# Nanobody swaps against a DUF6922 domain-containing protein

The target is a DUF6922 domain-containing protein from Chloroflexota.

Target sequence: MDTHLPESAYKYFWDINPAELDVAAHPRYVIERLLEYGDFPELRWLFARFSREEIVGALKRSRTLTLRSANFWSQIFDVSHRQVKCLSKRFQQTQNRIWQR

Starting nanobody, numbered straight along the chain: QVQLVESGGGLVQAGGSLRLSCGASGTSFPFLYMGWYRQASGKQRELVASIIIGIGPNYADSVKGRFTISRDNAKNTVYLQMNSLKPEDTAVYYCKAALRYGGELYEYWGQGTQVTVSS

Folding the sequences together gives this model.
């Protein structure tokens, strides 16, 4: 199994040194970032590298995906909105209060 | 402009088979997702089968072992082989495809093809 990001993905990991990232140690972080920002080559790699269960698990628990991305991927993976934290009414209400202040 | 066109629907006797096709035009860019949905009269649209690049096919429980999804990436075409058809398979079948390009998410639906299974 790959332990490093493909070089085409490096541009999406601005907060770290992507060449040194251990993908096996930080699966949720990698999955979330590429679901939000990756294009076809990075998504093809992501879907080959991680299981459906790992990807769906990251989708469900994510606090950082945009509503647009969370909605899109929940449809693609046939996951109920109720199971996806970013799409819950309680999460959206909390975010709206934070931004309005 | 991307268009999805379904074909292969029709009337068939219970126990029979049909093969649906969905071809895409207006792009050569590969889809990361292709799938089949169906909607029976008076019911909600439901997923039948889908295929995600790198992961492979996924099936609704009601069609496992009877239906097979496959894709031809060179033609941007998805197929649904439907065997051992039952009257409860009667529905309009819709093709869906999705791609990611330039940071944007695109979804497309076909117009649907009627499948009718008589007893």

Every structure and every effect described here is computed by a structural model, not measured, so read them as likely but unverified.

## Round 1: Gly102Arg

Binder Gly102 sits in CDR3, where it only grazes target Asp39. The swap puts a long, positively charged side chain there.

With Gly102Arg in place, the binder is predicted to match the best design so far, which stays the starting design. Arg102 still only grazes Asp39. Opposite charges could attract, but the model shows no salt bridge, which probably explains why so little changes.

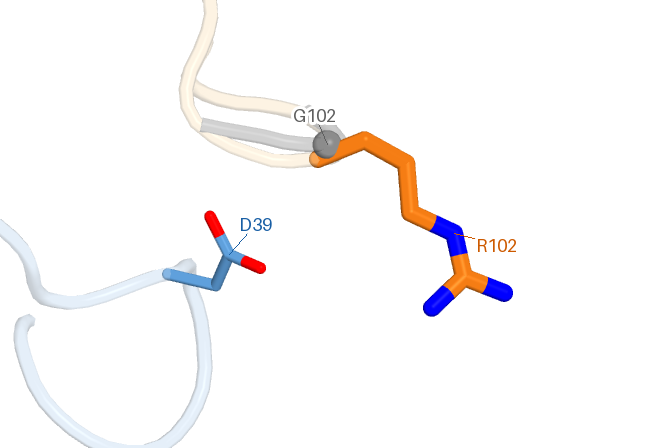
Gly102Arg in close-up, with the old side chain gray, the new one orange and target Asp39 blue. In every panel, a dashed line is a polar contact in that particular model; the text counts only contacts that most of the models share.

## Round 2: Gly103Leu and Glu107Leu

Both positions are in CDR3. The backbone of binder Gly103 hydrogen-bonds to target Asp39, and binder Glu107 packs against target Phe72.

Put simply, Gly103Leu and Glu107Leu together should make this binder stick to the target just as before, so the starting design is kept. Leu103 now packs on target Tyr37, and its backbone bonds to target Arg68 instead. Leu107 shifts to target Gln75, and binder Lys96 loses its hydrogen bond to that same residue. Gains and losses plausibly cancel.

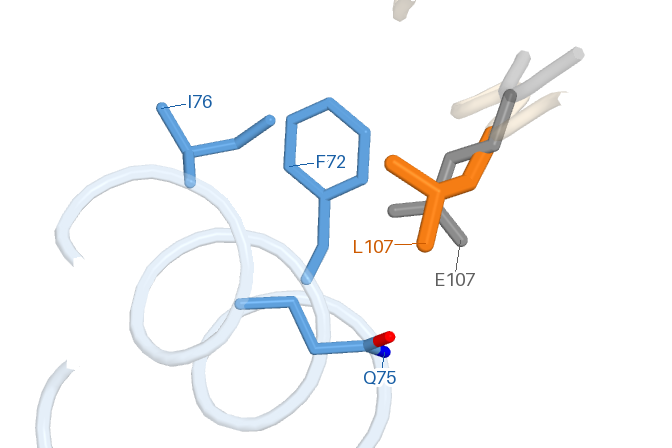
Glu107Leu in close-up, with target Phe72, Gln75 and Ile76.

## Round 3: Tyr33Lys and Leu105Gly

Binder Tyr33, in CDR1, packs on target Ile76. Binder Leu105, in CDR3, packs on target Phe72.

Adding Tyr33Lys and Leu105Gly to the binder should make binding no different, and neither swap is carried forward. Lys33 still packs on Ile76, and its side chain also bonds to the backbone of target Gln75 and Ile76 and forms a salt bridge with target Asp78. Gly105 has no side chain and almost loses Phe72. The new polar contacts may be paying for that lost packing.

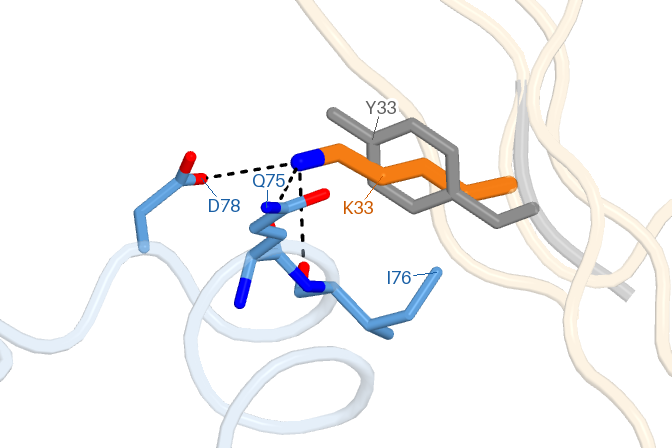
Tyr33Lys in close-up, with target Gln75, Ile76 and Asp78.

## Round 4: Ile53Val and Leu105Pro

Binder Ile53, in CDR2, packs on target Phe40. Leu105 is back in place from the starting design, against target Phe72.

Predicted affinity of the binder for the target following Ile53Val and Leu105Pro, with the best design so far as reference, increases. Both swaps are kept. Val53 touches target Arg44 as well as Phe40, and Pro105 touches target Arg68 as well as Phe72. Broader packing at both sites may help, but the pair can't be split into separate contributions.

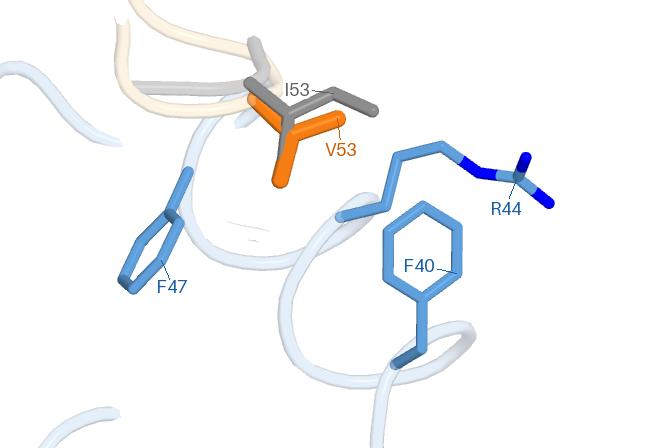
Ile53Val in close-up, with target Phe40, Arg44 and Phe47.

## Round 5: Leu32Ala and Pro105Ile

Binder Leu32, in CDR1, packs on target Phe40 and Leu43. Binder Pro105 packs on target Arg68 and Phe72.

Under Leu32Ala and Pro105Ile, predicted affinity for the target goes down by a large margin, so both are dropped. Ile105 keeps the contacts proline had, while Ala32 hardly reaches Phe40 or Leu43. The lost greasy bulk at 32 is the likelier culprit, though the two swaps were not separated.

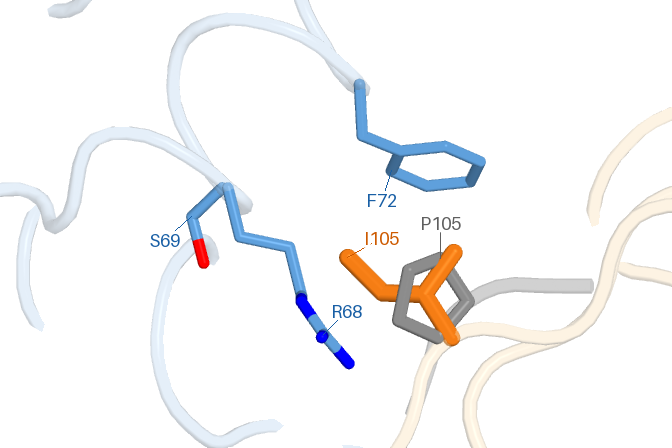
Pro105Ile in close-up, with target Arg68, Ser69 and Phe72.

## Round 6: Ile52Pro and Ile55Thr

Both residues are in CDR2. Binder Ile52 packs on target Phe47, Ile76 and Phe77, and binder Ile55 packs on Phe47 and Phe77.

With Ile52Pro and Ile55Thr in place, the binder is predicted to underperform the best design so far by a wide margin, and that design stands. The model no longer settles on a reliable placement against the target, so there are no new contacts to read. Both swaps take hydrophobic bulk away from a greasy patch, which is a plausible cause.

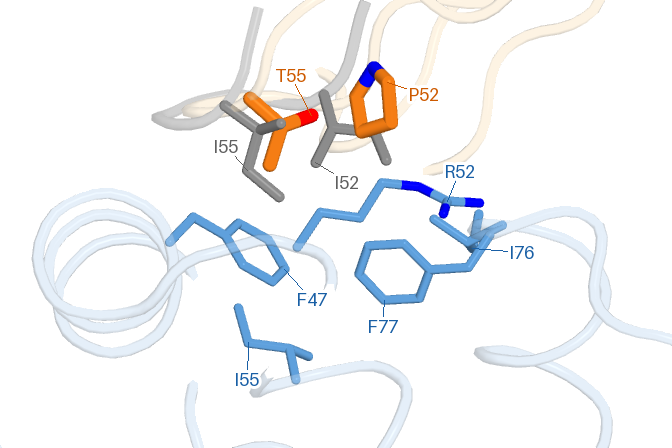
Ile52Pro and Ile55Thr in close-up, with target Phe47, Arg52, Ile55, Ile76 and Phe77.

## Round 7: Val53Leu

Binder Val53 packs on target Phe40 and Arg44.

Put simply, Val53Leu should make this binder stick to the target less tightly, so Val53 stays. Leu53 keeps Phe40 but loses Arg44, even as neighboring binder Ile55 picks up target Arg52. The longer side chain probably fits this spot less well.

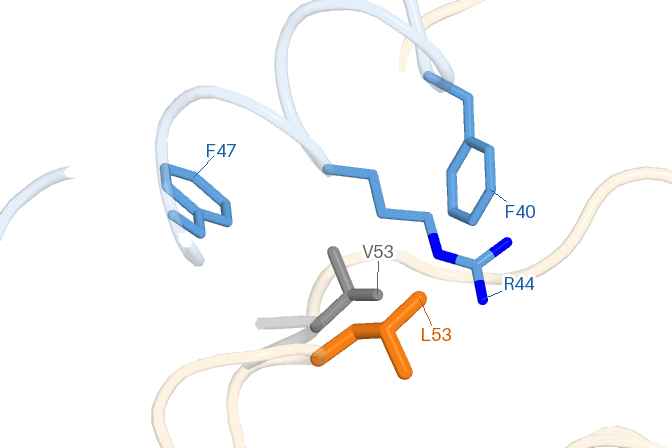
Val53Leu in close-up, with target Phe40, Arg44 and Phe47.

## Round 8: Leu32Tyr and Gly54Ala

Binder Leu32 packs on target Phe40 and Leu43. Binder Gly54, in CDR2, only brushes target Arg44, Phe47 and Ala48.

Adding Leu32Tyr and Gly54Ala to the binder should make binding weaker, and neither is kept. Yet Tyr32 packs on Phe40, Leu43, Phe72 and Trp73, and Ala54 packs on Phe47 and Ala48. The one listed loss is binder Glu107's contact with Phe72. The contacts don't account for this result.

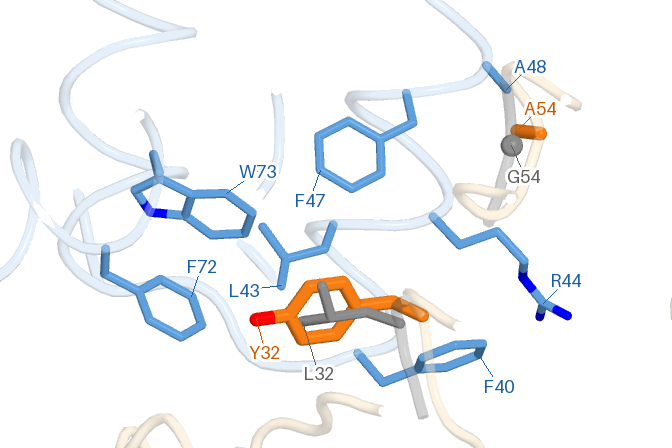
Leu32Tyr and Gly54Ala in close-up, with target Phe40, Leu43, Arg44, Phe47, Ala48, Phe72 and Trp73.

## Round 9: Ile52Trp and Lys96Thr

Binder Ile52 still packs on target Phe47, Ile76 and Phe77. Binder Lys96, in CDR3, sits at the edge of target Gln75 with little contact.

Predicted affinity of the binder for the target following Ile52Trp and Lys96Thr, with the best design so far as reference, decreases sharply. Both are discarded. Once more the model finds no dependable placement. Tryptophan is hydrophobic but much larger than isoleucine, so crowding is a reasonable guess, with Lys96Thr's share unknown.

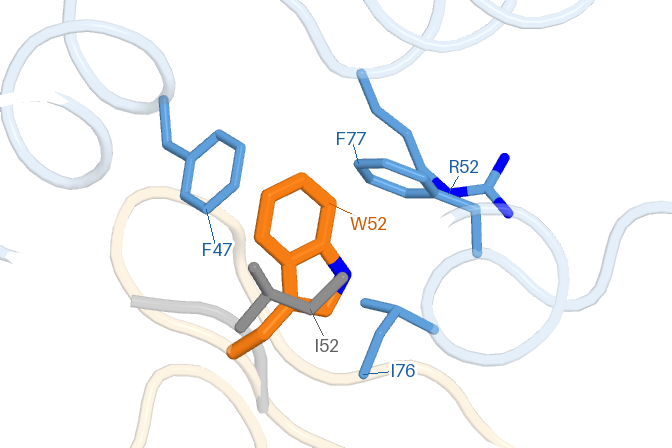
Ile52Trp in close-up, with target Phe47, Arg52, Ile76 and Phe77.

## Round 10: Ile55Leu and Arg100Lys

Binder Ile55 packs on target Phe47 and Phe77. The side chain of binder Arg100, in CDR3, bonds to the backbone of target Leu35 and Glu36 and packs on target Leu43.

Under Ile55Leu and Arg100Lys, predicted affinity for the target goes up, and both swaps are carried forward. Leu55 adds target Arg52 to its contacts. Lys100 also reaches the backbone of target Gly38 and packs on Phe72 and Trp73. Lysine keeps the positive charge and the reach, which suits those backbone bonds, but the gain belongs to the pair.

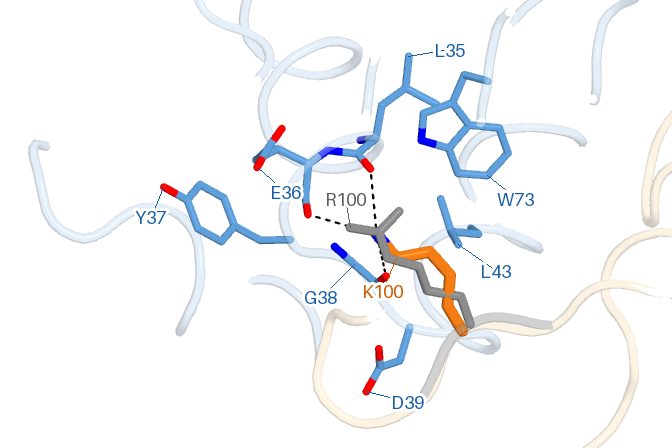
Arg100Lys in close-up, with target Leu35, Glu36, Tyr37, Gly38, Asp39, Leu43 and Trp73.

## Round 11: Gly54Glu

Binder Gly54 only brushes target Phe47 and Ala48.

With Gly54Glu in place, the binder is predicted to outperform the best design so far, and it becomes the new reference. Glu54 packs on Arg44, Phe47 and Ala48 and forms a salt bridge with Arg44. Glycine has no side chain to offer, whereas glutamate is long and polar enough to meet the arginine, which likely explains the gain.

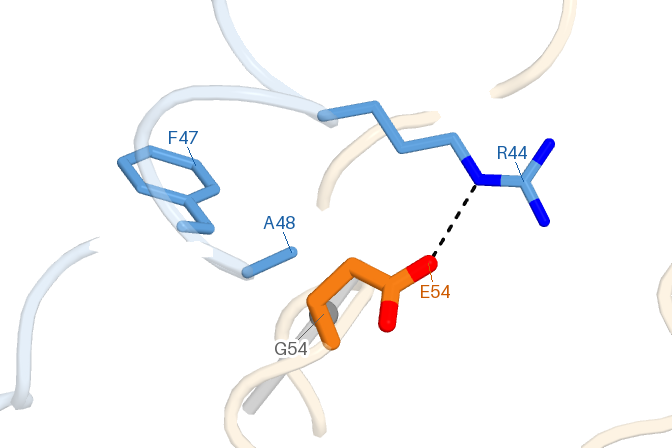
Gly54Glu in close-up, with target Arg44, Phe47 and Ala48.

## Round 12: Leu32Phe and Leu99Val

Binder Leu32 now packs on target Phe40 and Trp73. Binder Leu99, in CDR3, lies at the margin of target Phe72.

Put simply, Leu32Phe and Leu99Val should make this binder stick to the target just as before, so the round 11 design stays. Phe32 spreads over Phe40, Leu43, Phe47, Phe72, Trp73 and Ile76, while Val99 has no steady contact. Binder Val53 loses Phe40 and Lys96 loses Gln75, which may offset the extra aromatic packing.

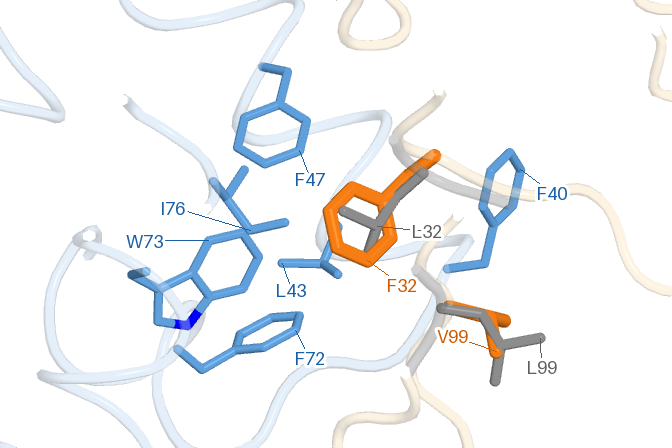
Leu32Phe and Leu99Val in close-up, with target Phe40, Leu43, Phe47, Phe72, Trp73 and Ile76.

## Round 13: Leu32Phe

This is the same swap at position 32 without a partner, again replacing a leucine that packs on target Phe40 and Trp73.

Adding Leu32Phe to the binder should make binding no different, and Leu32 is retained. Phe32 makes the same broad set of contacts as in round 12. In exchange, binder Lys100 loses its packing on Phe72 and Trp73, so the phenylalanine is probably replacing contacts as much as adding them.

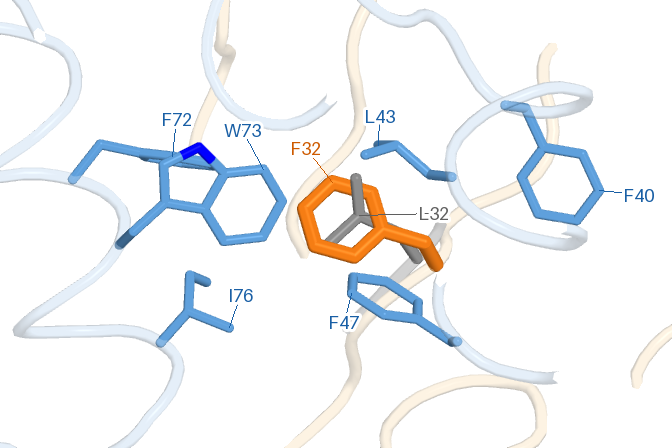
Leu32Phe in close-up, with target Phe40, Leu43, Phe47, Phe72, Trp73 and Ile76.

## Round 14: Glu54Gln

Binder Glu54 packs on target Arg44, Phe47 and Ala48, with a salt bridge to Arg44. Glutamine is nearly the same size but carries no charge.

Predicted affinity of the binder for the target following Glu54Gln, with the best design so far as reference, is maintained, and Glu54 stays. Gln54 packs on the same three residues without the salt bridge. A long polar side chain therefore seems to matter more here than the charge itself.

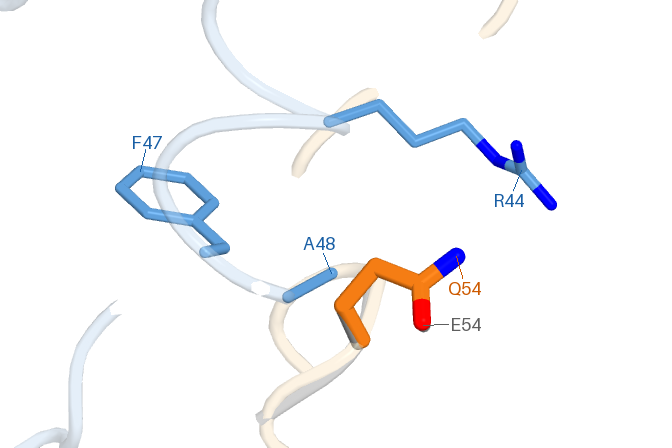
Glu54Gln in close-up, with target Arg44, Phe47 and Ala48.

## Round 15: Ile52Ser and Glu107Pro

Binder Ile52 packs on target Phe47, Ile76 and Phe77, and binder Glu107 packs on target Phe72.

Under Ile52Ser and Glu107Pro, predicted affinity for the target goes down steeply, so neither is kept. The model gives no trustworthy placement for this variant. Serine is small and polar, a poor match for a hydrophobic patch, though Glu107Pro could also contribute.

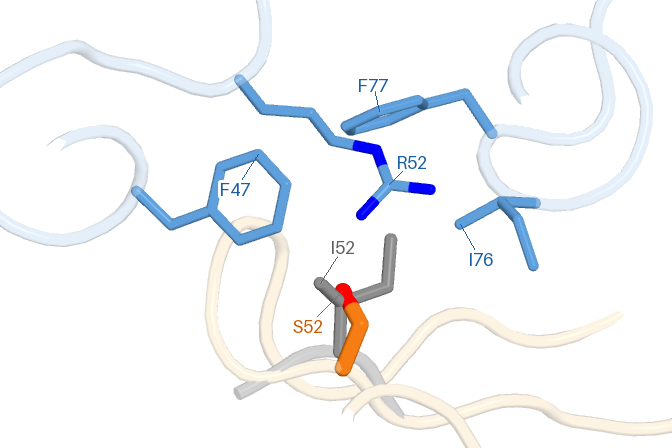
Ile52Ser in close-up, with the variant laid onto the earlier design's pose beside target Phe47, Arg52, Ile76 and Phe77.

## Round 16: Pro30Ala and Leu99Phe

Binder Pro30, in CDR1, packs on target Phe40. Binder Leu99 barely meets target Phe72.

With Pro30Ala and Leu99Phe in place, the binder is predicted to match the best design so far, which is unchanged. Ala30 still packs on Phe40, and Phe99 gains nothing over leucine. Lys100 loses its bond to the backbone of Gly38, apparently at little cost.

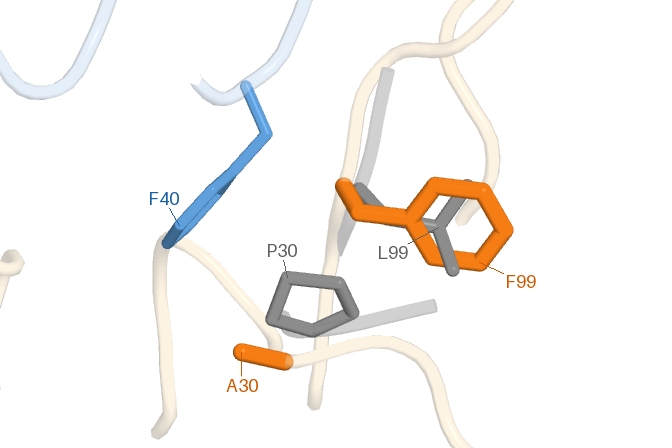
Pro30Ala and Leu99Phe in close-up, with target Phe40.

## Round 17: Leu55Ile and Glu107Asp

Binder Leu55 packs on target Phe47, Arg52 and Phe77, and binder Glu107 packs on target Phe72.

Put simply, Leu55Ile and Glu107Asp should make this binder stick to the target just as before, and neither is adopted. Ile55 keeps all three contacts, as expected from a side chain of equal size and greasiness. The shorter Asp107 leaves Phe72 and only skims Gln75.

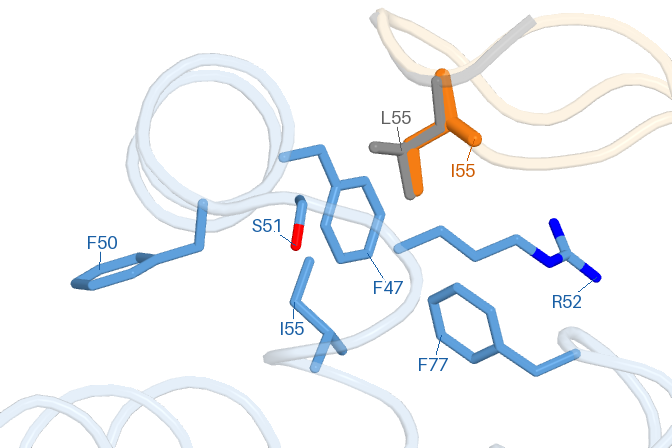
Leu55Ile in close-up, with target Phe47, Phe50, Ser51, Arg52, Ile55 and Phe77.

## Round 18: Leu55Met

Binder Leu55 again starts out packed on target Phe47, Arg52 and Phe77.

Adding Leu55Met to the binder should make binding no different, so leucine stays. Met55 packs on the same three residues. It is also hydrophobic and similar in size, which fits the flat result.

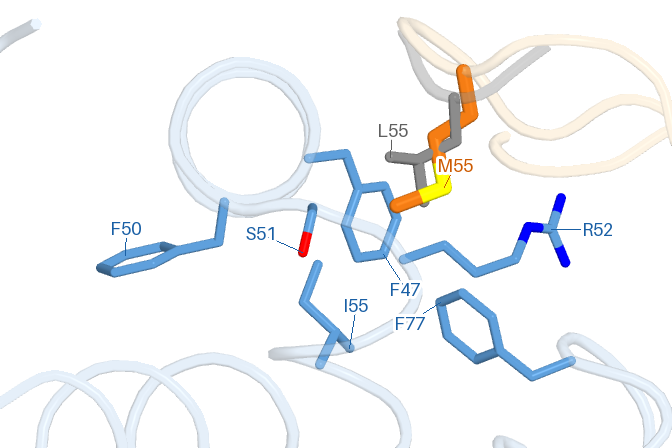
Leu55Met in close-up, with target Phe47, Phe50, Ser51, Arg52, Ile55 and Phe77.

## Round 19: Glu54Phe and Tyr101Ser

Binder Glu54 packs on target Arg44, Phe47 and Ala48 and pairs with Arg44. Binder Tyr101, in CDR3, just grazes target Asp39.

Predicted affinity of the binder for the target following Glu54Phe and Tyr101Ser, with the best design so far as reference, decreases greatly, and both are rejected. Phe54 still packs on Arg44 and Phe47 but loses Ala48 and the salt bridge, while Ser101 grazes Asp39 as before. Losing the polar group beside Arg44 may hurt, but the contacts alone don't explain so large a drop.

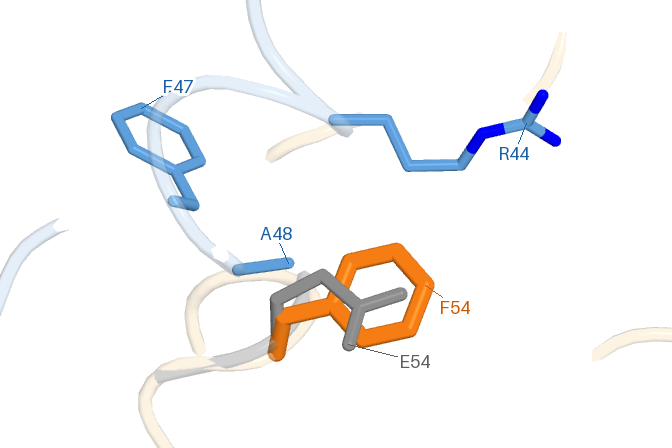
Glu54Phe in close-up, with target Arg44, Phe47 and Ala48.

## The best design overall

The best design is the one from round 11. It carries Ile53Val, Gly54Glu, Ile55Leu, Arg100Lys and Leu105Pro, and is predicted to bind far better than the starting design.

Final sequence: QVQLVESGGGLVQAGGSLRLSCGASGTSFPFLYMGWYRQASGKQRELVASIIVELGPNYADSVKGRFTISRDNAKNTVYLQMNSLKPEDTAVYYCKAALKYGGEPYEYWGQGTQVTVSS

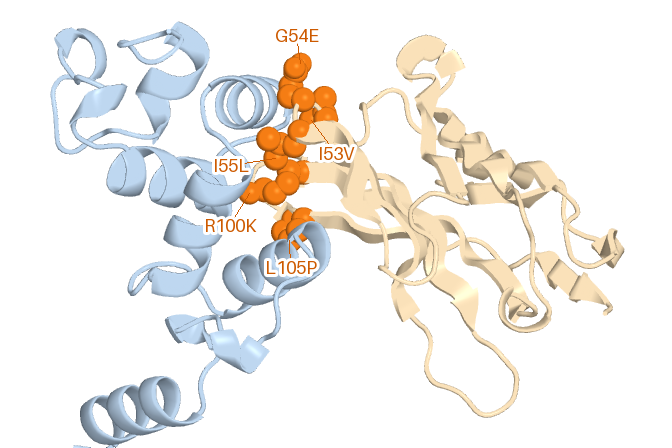
The whole final complex, with the target pale blue, the binder pale orange and the side chains that differ from the start as orange spheres.

## What this target wants from a binder

The predictions favor a greasy CDR2 and CDR1 set against target Phe40, Phe47, Trp73, Ile76 and Phe77, with polar groups at the rim.

Position 52 looks the least forgiving. Isoleucine is favored, and proline, tryptophan and serine each came with a steep predicted loss, though always alongside another swap. Position 55 wants a mid-sized hydrophobic side chain, with leucine, isoleucine and methionine looking interchangeable. At 53, valine is favored over leucine. At 32, leucine and phenylalanine look equivalent, while alanine and tyrosine appeared only in pairs that lost.

Position 54 favors a long polar side chain near target Arg44, either glutamate or glutamine. Phenylalanine there is best avoided, with the caveat that Tyr101 changed too.

In CDR3, position 100 wants a long, positively charged side chain that can reach the target's backbone around Leu35 and Glu36. Lysine arrived in a winning pair, so its edge over arginine is unproven. Proline at 105 carries the same caveat. Positions 30, 99 and 102 look tolerant of the few swaps tried, and make poor places to expect large gains.